The target is an ORF6N domain-containing protein from Enterobacterales.

Target sequence: MPVLEWLGVRVVTTETLARGYGTETIRIRQNHHENKVRFVEGKHFFKVIGDELKNLRVALNYSQNPVSPKARSLILWTERGAARHAKMLETDQ

Starting nanobody, numbered sequentially along the chain: QVQLVETGGGLVQPGGSLRLSCTASGFTVIEKLMTWYRQAPGKQRELVAVIMPDDGKTNYTDSVRGRFTISRDNTKNMVYLQMNSLKPEDTAVYYCNVYKNSSWGQGTQVTVSS

Backbone model:
């Protein structure tokens, strides 16, 4: 599988993250939403909008990482963001 | 306000070395994702190197991997790009930037020619 990079940083989508941890995307989104202060943009995730999202959506469709045509933003999780989600989901058991 | 000033460019022969410096003000470089970009005439600006906040993990575009090294000095609030084994293809204006900053400095010209 090709590595997804954003600004030179290895990233994954929320869908890929949920699949990797055996959970649902809603649980990842809820964890982020409820713990916003623990996730720092530019460190744990990037938020892609506007023209950058339009360009990225084309590339993701070709790389078999489709993004909903209704999405107005896309969250890309860094390795650090993914690890933080994993730790929180483990302690949430 | 964010300001970024690039210095250290020049004319070098193929195989030579240069060290670029980026002086940052208005923010603390260790806390932010810092990047070097370059733009050759008639080309789009391209990412060269990145350094992550805090842990300082780095990555590079394939064409410079093993030849260029991004680093930072937190006491001086500076970012560097050490460029070794320079090739004519590295000729460009080099810019540093910080995540989510839409303004660019003047850059510093690097010319690799015999």
């Amino acid at each position: 599988m090709p590595v997804l990079e954003w600004l030179g940083v290895r990233v994954v989508t929320t869908e890929t993250l949920a699949r990797g941890y055996g959970t649902e995307t809603i649980r990842i989104r809820q964890n982020h939403h409820e713990n916003k202060v623990r996730f720092v943009e530019g460190k744990h995730f990037f938020k892609v909008i506007g023209d950058e999202l339009k360009n990225l959506r084309v590339a993701l469709n070709y790389s078999q990482n489709p993004v909903s045509p209704k999405a107005r933003s896309l969250i890309l999780w860094t390795e650090r963001g993914a690890a933080r989600h994993a730790k929180m989901l483990e302690t949430d058991q | 306000q964010v300001q970024l000033v690039e210095t250290g460019g020049g004319l070098v022969q193929p195989g030579g070395s240069l060290r670029l410096s980026c002086t940052a003000s208005g923010f603390t470089v260790i806390e932010k994702l810092m990047t070097w970009y370059r733009q050759a005439p008639g080309k789009q600006r391209e990412l060269v190197a990145v350094i992550m906040p805090d842990d300082g993990k780095t990555n590079y575009t394939d064409s410079v991997r093993g030849r260029f090294t991004i680093s930072r000095d937190n006491t001086k609030n500076m970012v560097y790009l050490q460029m070794n084994s320079l090739k004519p293809e590295d000729t460009a204006v080099y810019y540093c930037n910080v995540y989510k900053n839409s303004s660019w400095g003047q850059g510093t010209q690097v010319t690799v020619s015999s």

All structures here are computer models, and every effect on binding is predicted from them rather than measured.

Let's talk about D54A, in the nanobody's CDR2. It is predicted to hurt binding badly. D54 forms a salt bridge with the target's K43, which a methyl group cannot do, and the mutant has no reliable placement on the target. That charge pair probably helps anchor the loop, so the starting sequence remains our working design.

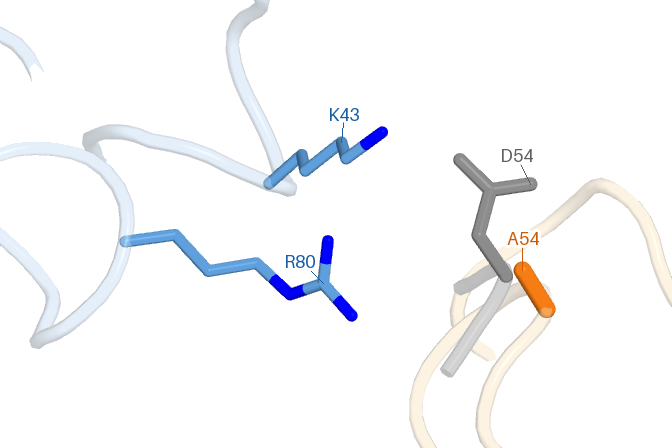
D54A near target K43 and R80, with the old side chain in gray, the new one in orange and target residues in blue. In every panel, a dashed line is a polar contact in that particular model; the text counts only contacts that most of the models share.

The K57Y mutant, also in CDR2, is a better predicted binder and becomes the working design. It gives up a salt bridge to target E79 for a tyrosine that only grazes R80. Meanwhile, the binder's M52 gains packing against target K43 and R80, and its D54 against K43. The benefit may come from the loop settling better as a whole.

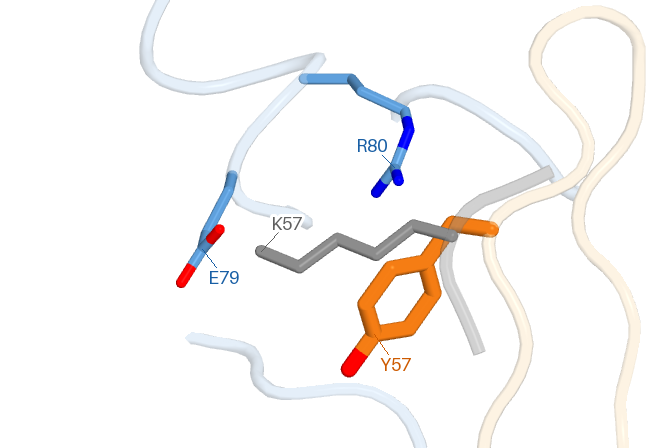
K57Y with target E79 and R80.

On this prediction, V50M would make binding much weaker. V50, in CDR2, lies against target G8, and with methionine the model cannot settle on a complex. Glycine has no side chain, so the binder comes close to the target's backbone here and may lack room for anything long. We keep valine.

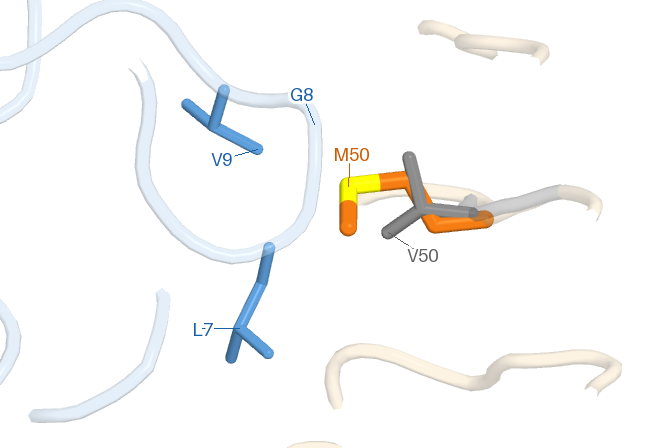
V50M overlaid on the earlier design's pose, with target L7, G8 and V9.

With L33F in CDR1, the target is predicted to be engaged better, and we carry the mutation forward alongside K57Y. Leucine reaches only target F46, whereas phenylalanine packs against L7, V9, G42 and F46. The broad ring seems to fill a hydrophobic patch that leucine only partly covers, bridging two separate stretches of the target chain.

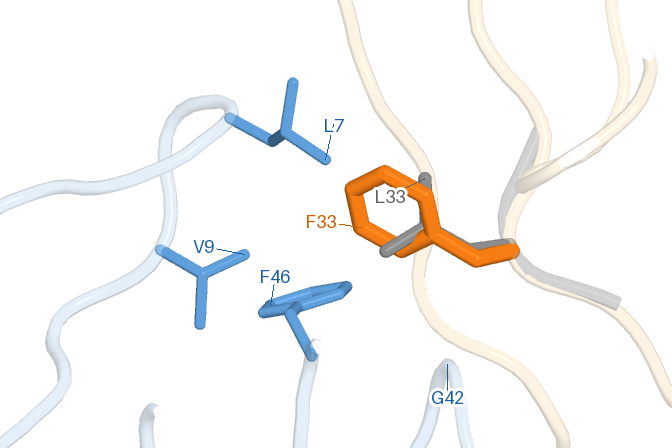
L33F with target L7, V9, G42 and F46.

It seems from the model that the V50G mutant binds less strongly than the working design. Valine by now only brushes target L7 and G8, and glycine makes no consistent contact at all. Even that light touch may be useful, or glycine may loosen the binder's backbone. Valine stays.

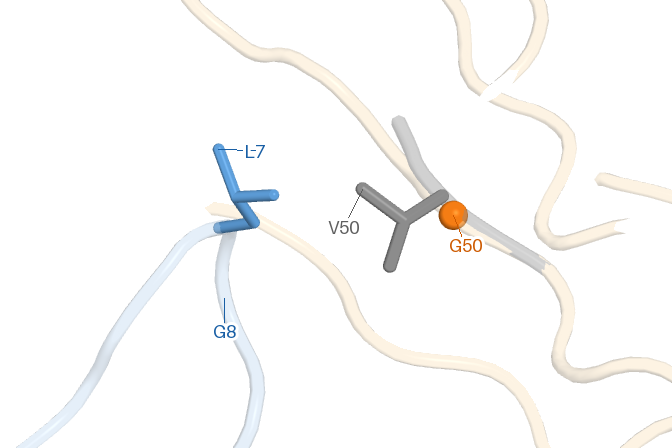
V50G with target L7 and G8.

Let's turn to Y99W/K100R, in CDR3. The pair is predicted to hurt binding severely. In the working design, Y99 packs against target L7, E41, G42 and F46 and hydrogen-bonds to E41 and the backbone of K47, while K100 lies against E41 and forms a salt bridge with it. The mutant keeps the aromatic character and the charge, yet has no dependable binding mode. The bulkier groups may fit poorly, but we cannot blame either alone, and both are dropped.

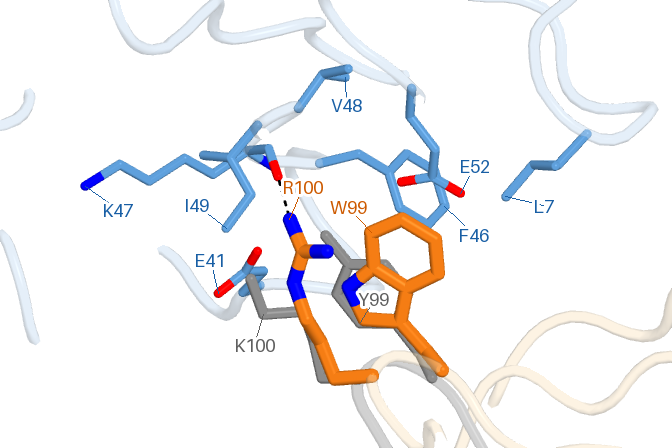
Y99W/K100R with nearby target residues, including L7, E41, F46 and K47.

The D55R mutant is a far worse predicted binder than the working design. D55, in CDR2, forms a salt bridge with R80 on a target helix. Arginine would put like charges face to face, a plausible reason why no convincing complex emerges. We keep the aspartate.

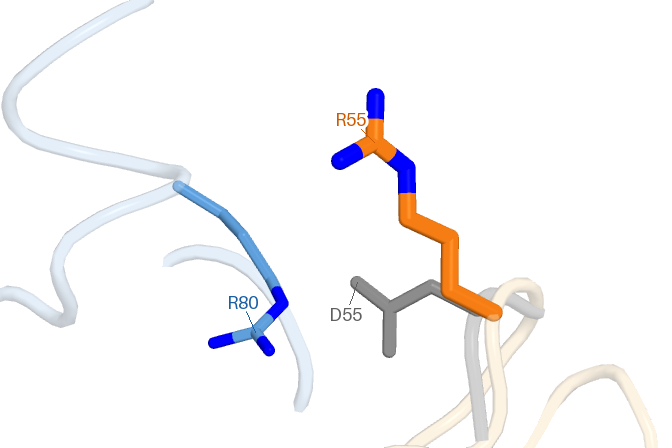
D55R superimposed on the earlier design's pose, with target R80.

By this calculation, K100N would make binding much weaker. Asparagine, shorter and neutral, makes only glancing contact with target E41, losing both the packing and the salt bridge. Over in CDR2, the binder's D54 also stops packing against target K43. Lysine's reach and charge both appear useful, so it stays.

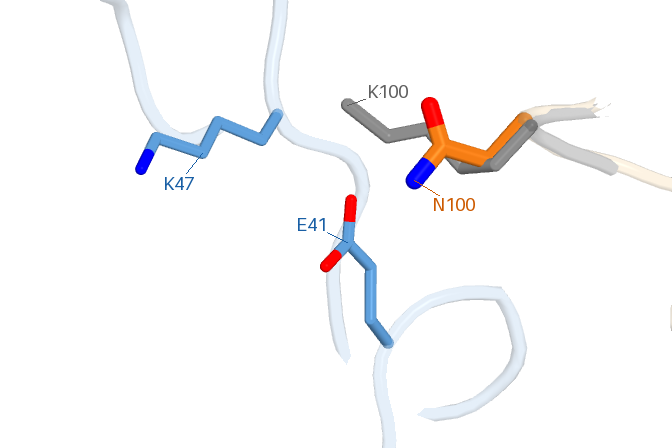
K100N with target E41 and K47.

With D55E in place, predicted engagement is far worse than for the working design. Glutamate keeps the negative charge that pairs with target R80, but the model no longer places the nanobody with any certainty. Charge alone is apparently insufficient, and the extra methylene may put the carboxylate in the wrong spot. D55 is retained.

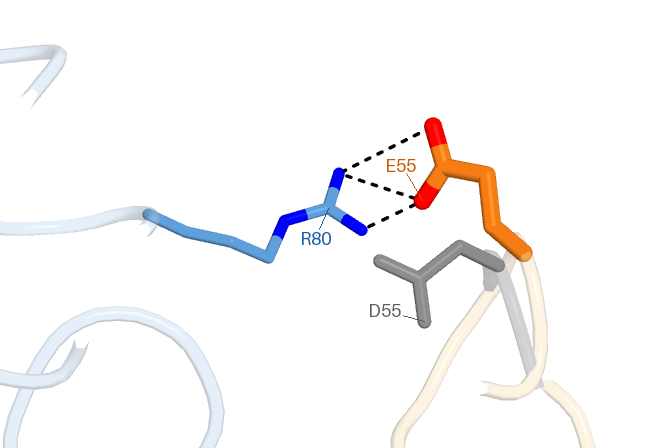
D55E with target R80.

The P53Y/Y99K mutant appears in the model to bind far less strongly than the working design. P53, in CDR2, packs against target K43 and probably restrains the loop carrying D54 and D55. Y99K removes the ring that covers target L7, G42 and F46, putting a charge beside that largely nonpolar surface. Either change could account for the lack of a well-defined complex, and we take neither.

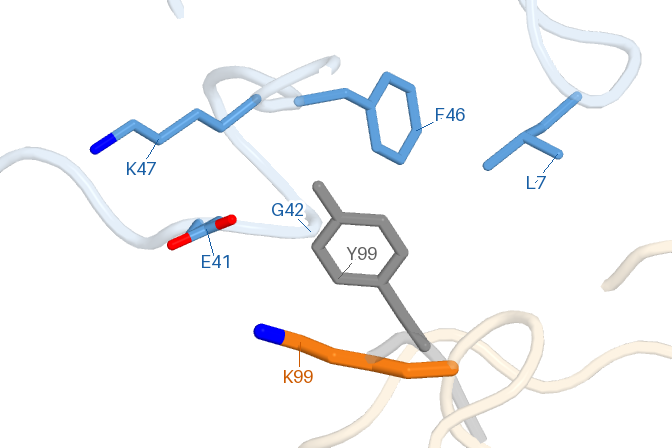
Y99K laid onto the earlier design's pose, with target L7, E41, G42, F46 and K47.

Now consider V50W/D54T. It is predicted to do serious harm to binding. Tryptophan brings a large ring to where valine skims target L7 and G8, while threonine gives up the salt bridge to K43. The mutant finds no credible binding position. That echoes both V50M and D54A, though this pair cannot separate the two effects. The working design is unchanged.

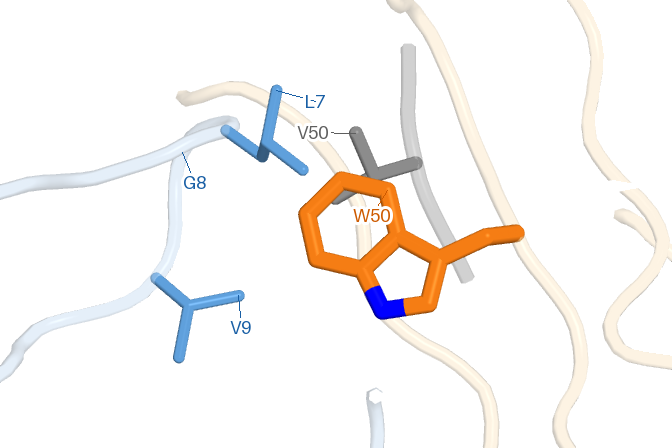
V50W with target L7, G8 and V9.

The I30S/F33L mutant, with both changes in CDR1, is a much poorer predicted binder than the working design. Position 30 has no persistent target contact as either residue. Returning to leucine at 33 shrinks that contact to target F46 alone, although the binder's V50 regains packing on G8. This agrees with the earlier gain from L33F, but I30S may contribute indirectly. We keep I30 and F33.

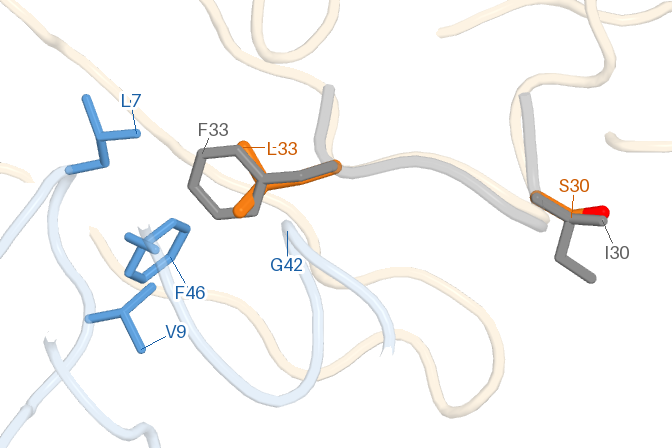
I30S/F33L with target L7, V9, G42 and F46.

On this prediction, V50S would leave binding about the same. Serine replaces valine's light contacts with a hydrogen bond to the backbone of target L7, while the binder's N59 loses its bond to the backbone of G8. The gain and loss may cancel. A small polar residue looks acceptable here, but with nothing gained we stay with valine.

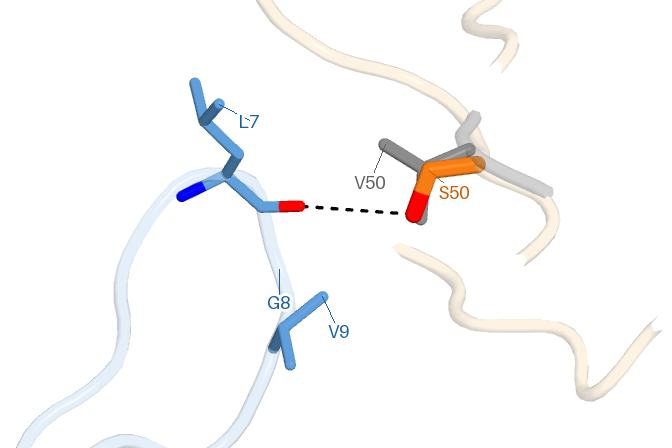
V50S with target L7, G8 and V9.

With N59Y in CDR2, the target is expected to be engaged far less well. N59 in the working design hydrogen-bonds to target E5 and the backbone of G8, and the tyrosine mutant cannot be positioned reliably. A compact amide suits these close polar contacts, whereas tyrosine's hydroxyl sits at the far end of a bulky ring and probably cannot reproduce them. N59 stays.

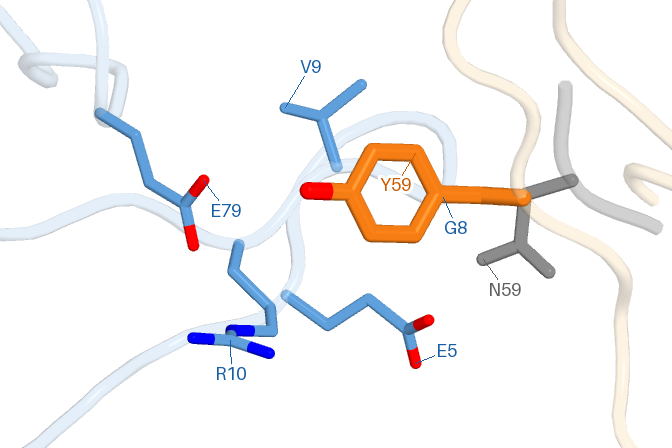
N59Y with target E5, G8, V9, R10 and E79.

The model suggests that the F33I mutant binds much less strongly than the working design. Isoleucine is hydrophobic too, but it is smaller and branches next to the backbone, and it yields no trustworthy complex. Taken with leucine, this suggests that the patch formed by target L7, V9, G42 and F46 needs the reach and flat face of a ring. We keep F33.

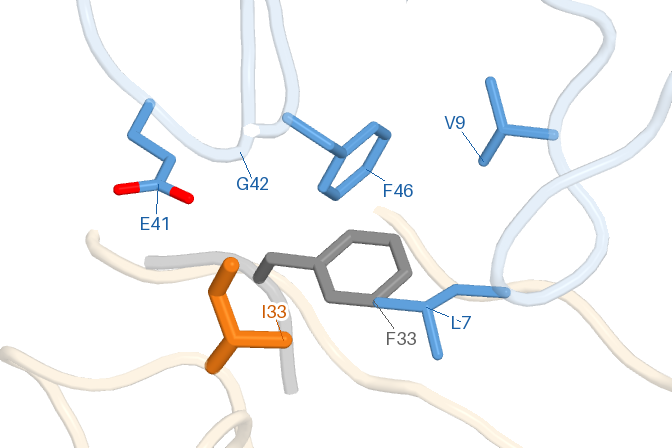
F33I with target L7, V9, E41, G42 and F46.

Let's look at M52K/K100I. It is predicted to hurt binding greatly. M52 packs against target K43 and R80, so lysine would bring a positive charge up to both of these basic residues. Isoleucine at 100 cannot form the salt bridge to target E41. The binding mode becomes uncertain, and since both changes look electrostatically unfavorable, we cannot apportion the loss. Neither is kept.

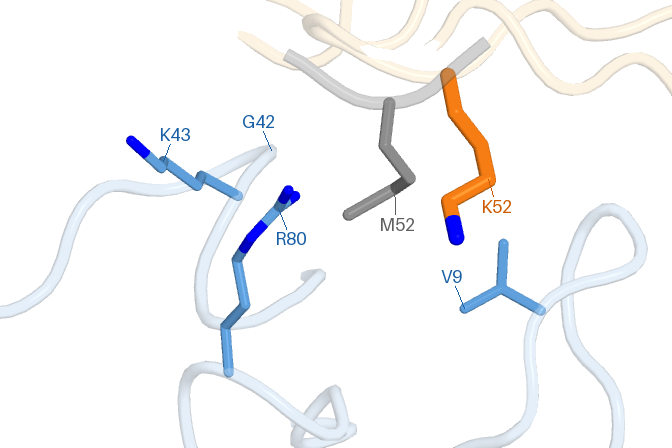
M52K with target V9, G42, K43 and R80.

The Y99F mutant is a far worse predicted binder than the working design. Only a hydroxyl is removed, and the ring could in principle still cover target L7, G42 and F46, yet the model loses any clear placement. This points to the tyrosine's hydrogen bonding, with target E41 and the K47 backbone, as important for holding CDR3 in position. Y99 stays.

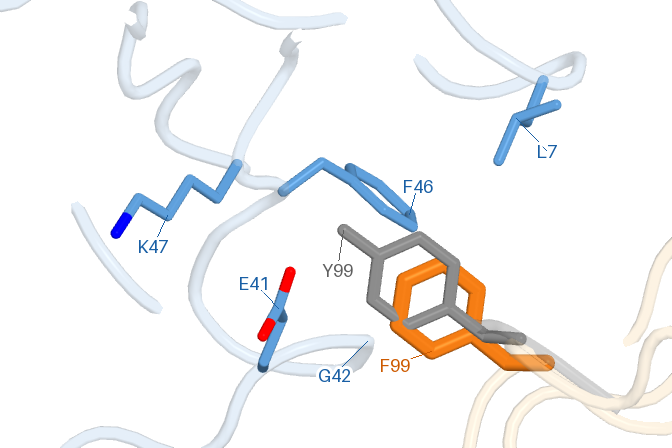
Y99F with target L7, E41, G42, F46 and K47.

On this prediction, V50P/Y57W would make binding stronger, and it becomes the working design. Proline packs against target G8, which valine only brushed, and tryptophan lightly touches G8, V9 and R80, where tyrosine reached only R80. A compact proline may nestle against the target's backbone while the indole covers a little more of its surface. The contact changes are modest, and neither mutation is tested alone, so the credit belongs to the pair.

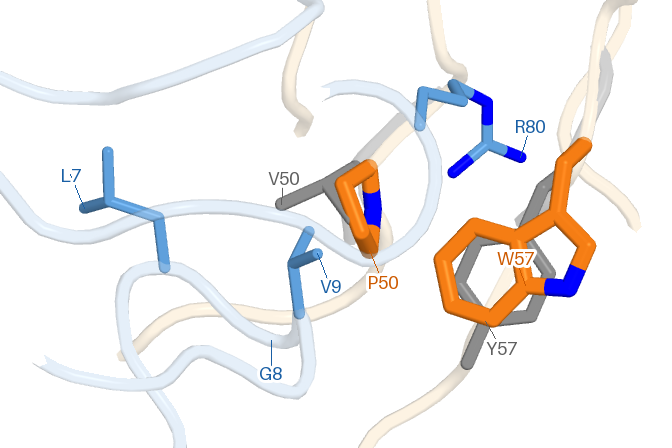
V50P/Y57W with target L7, G8, V9 and R80.

The best design overall is therefore L33F/V50P/K57W relative to the start. It has a confidently modelled interface and is predicted to bind far better than the starting nanobody.

Final sequence: QVQLVETGGGLVQPGGSLRLSCTASGFTVIEKFMTWYRQAPGKQRELVAPIMPDDGWTNYTDSVRGRFTISRDNTKNMVYLQMNSLKPEDTAVYYCNVYKNSSWGQGTQVTVSS

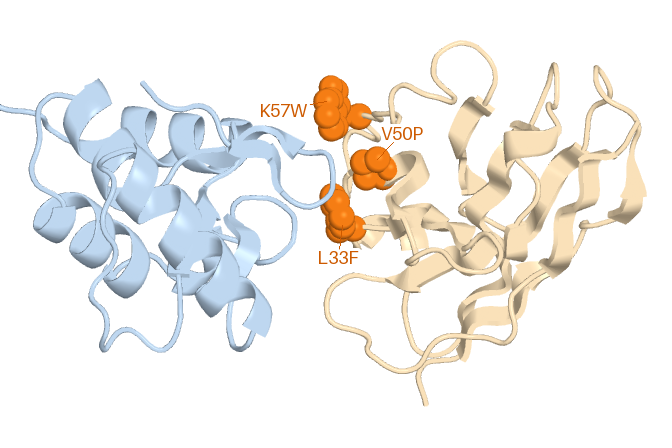
The final complex, with the target in pale blue, the binder in pale orange and the side chains that differ from the start as orange spheres.

For this target, the predictions favor aromatic cover of the patch around L7, V9, G42 and F46. The binder supplies it with phenylalanine at 33 and tyrosine at 99, hydroxyl included, while framework L47 also packs on target L7. Around that patch they favor matched charges, with the binder's D54 facing K43, D55 facing R80 and K100 facing E41. The uncharged M52 and P53 pack against target K43, and M52 also against R80.

Near target G8, the predictions favor the amide of N59 and a compact side chain at 50, where valine and serine are comparable and proline features in the best design. Position 57 can trade its salt bridge for a lightly touching aromatic ring. The changes to avoid are glycine or long, bulky residues at 50, leucine or isoleucine at 33, tyrosine at 59, and loss or reversal of the charges at 54, 55 and 100. Even the conservative D55E and Y99F fare badly in the models, so geometry seems to matter here as much as chemical class.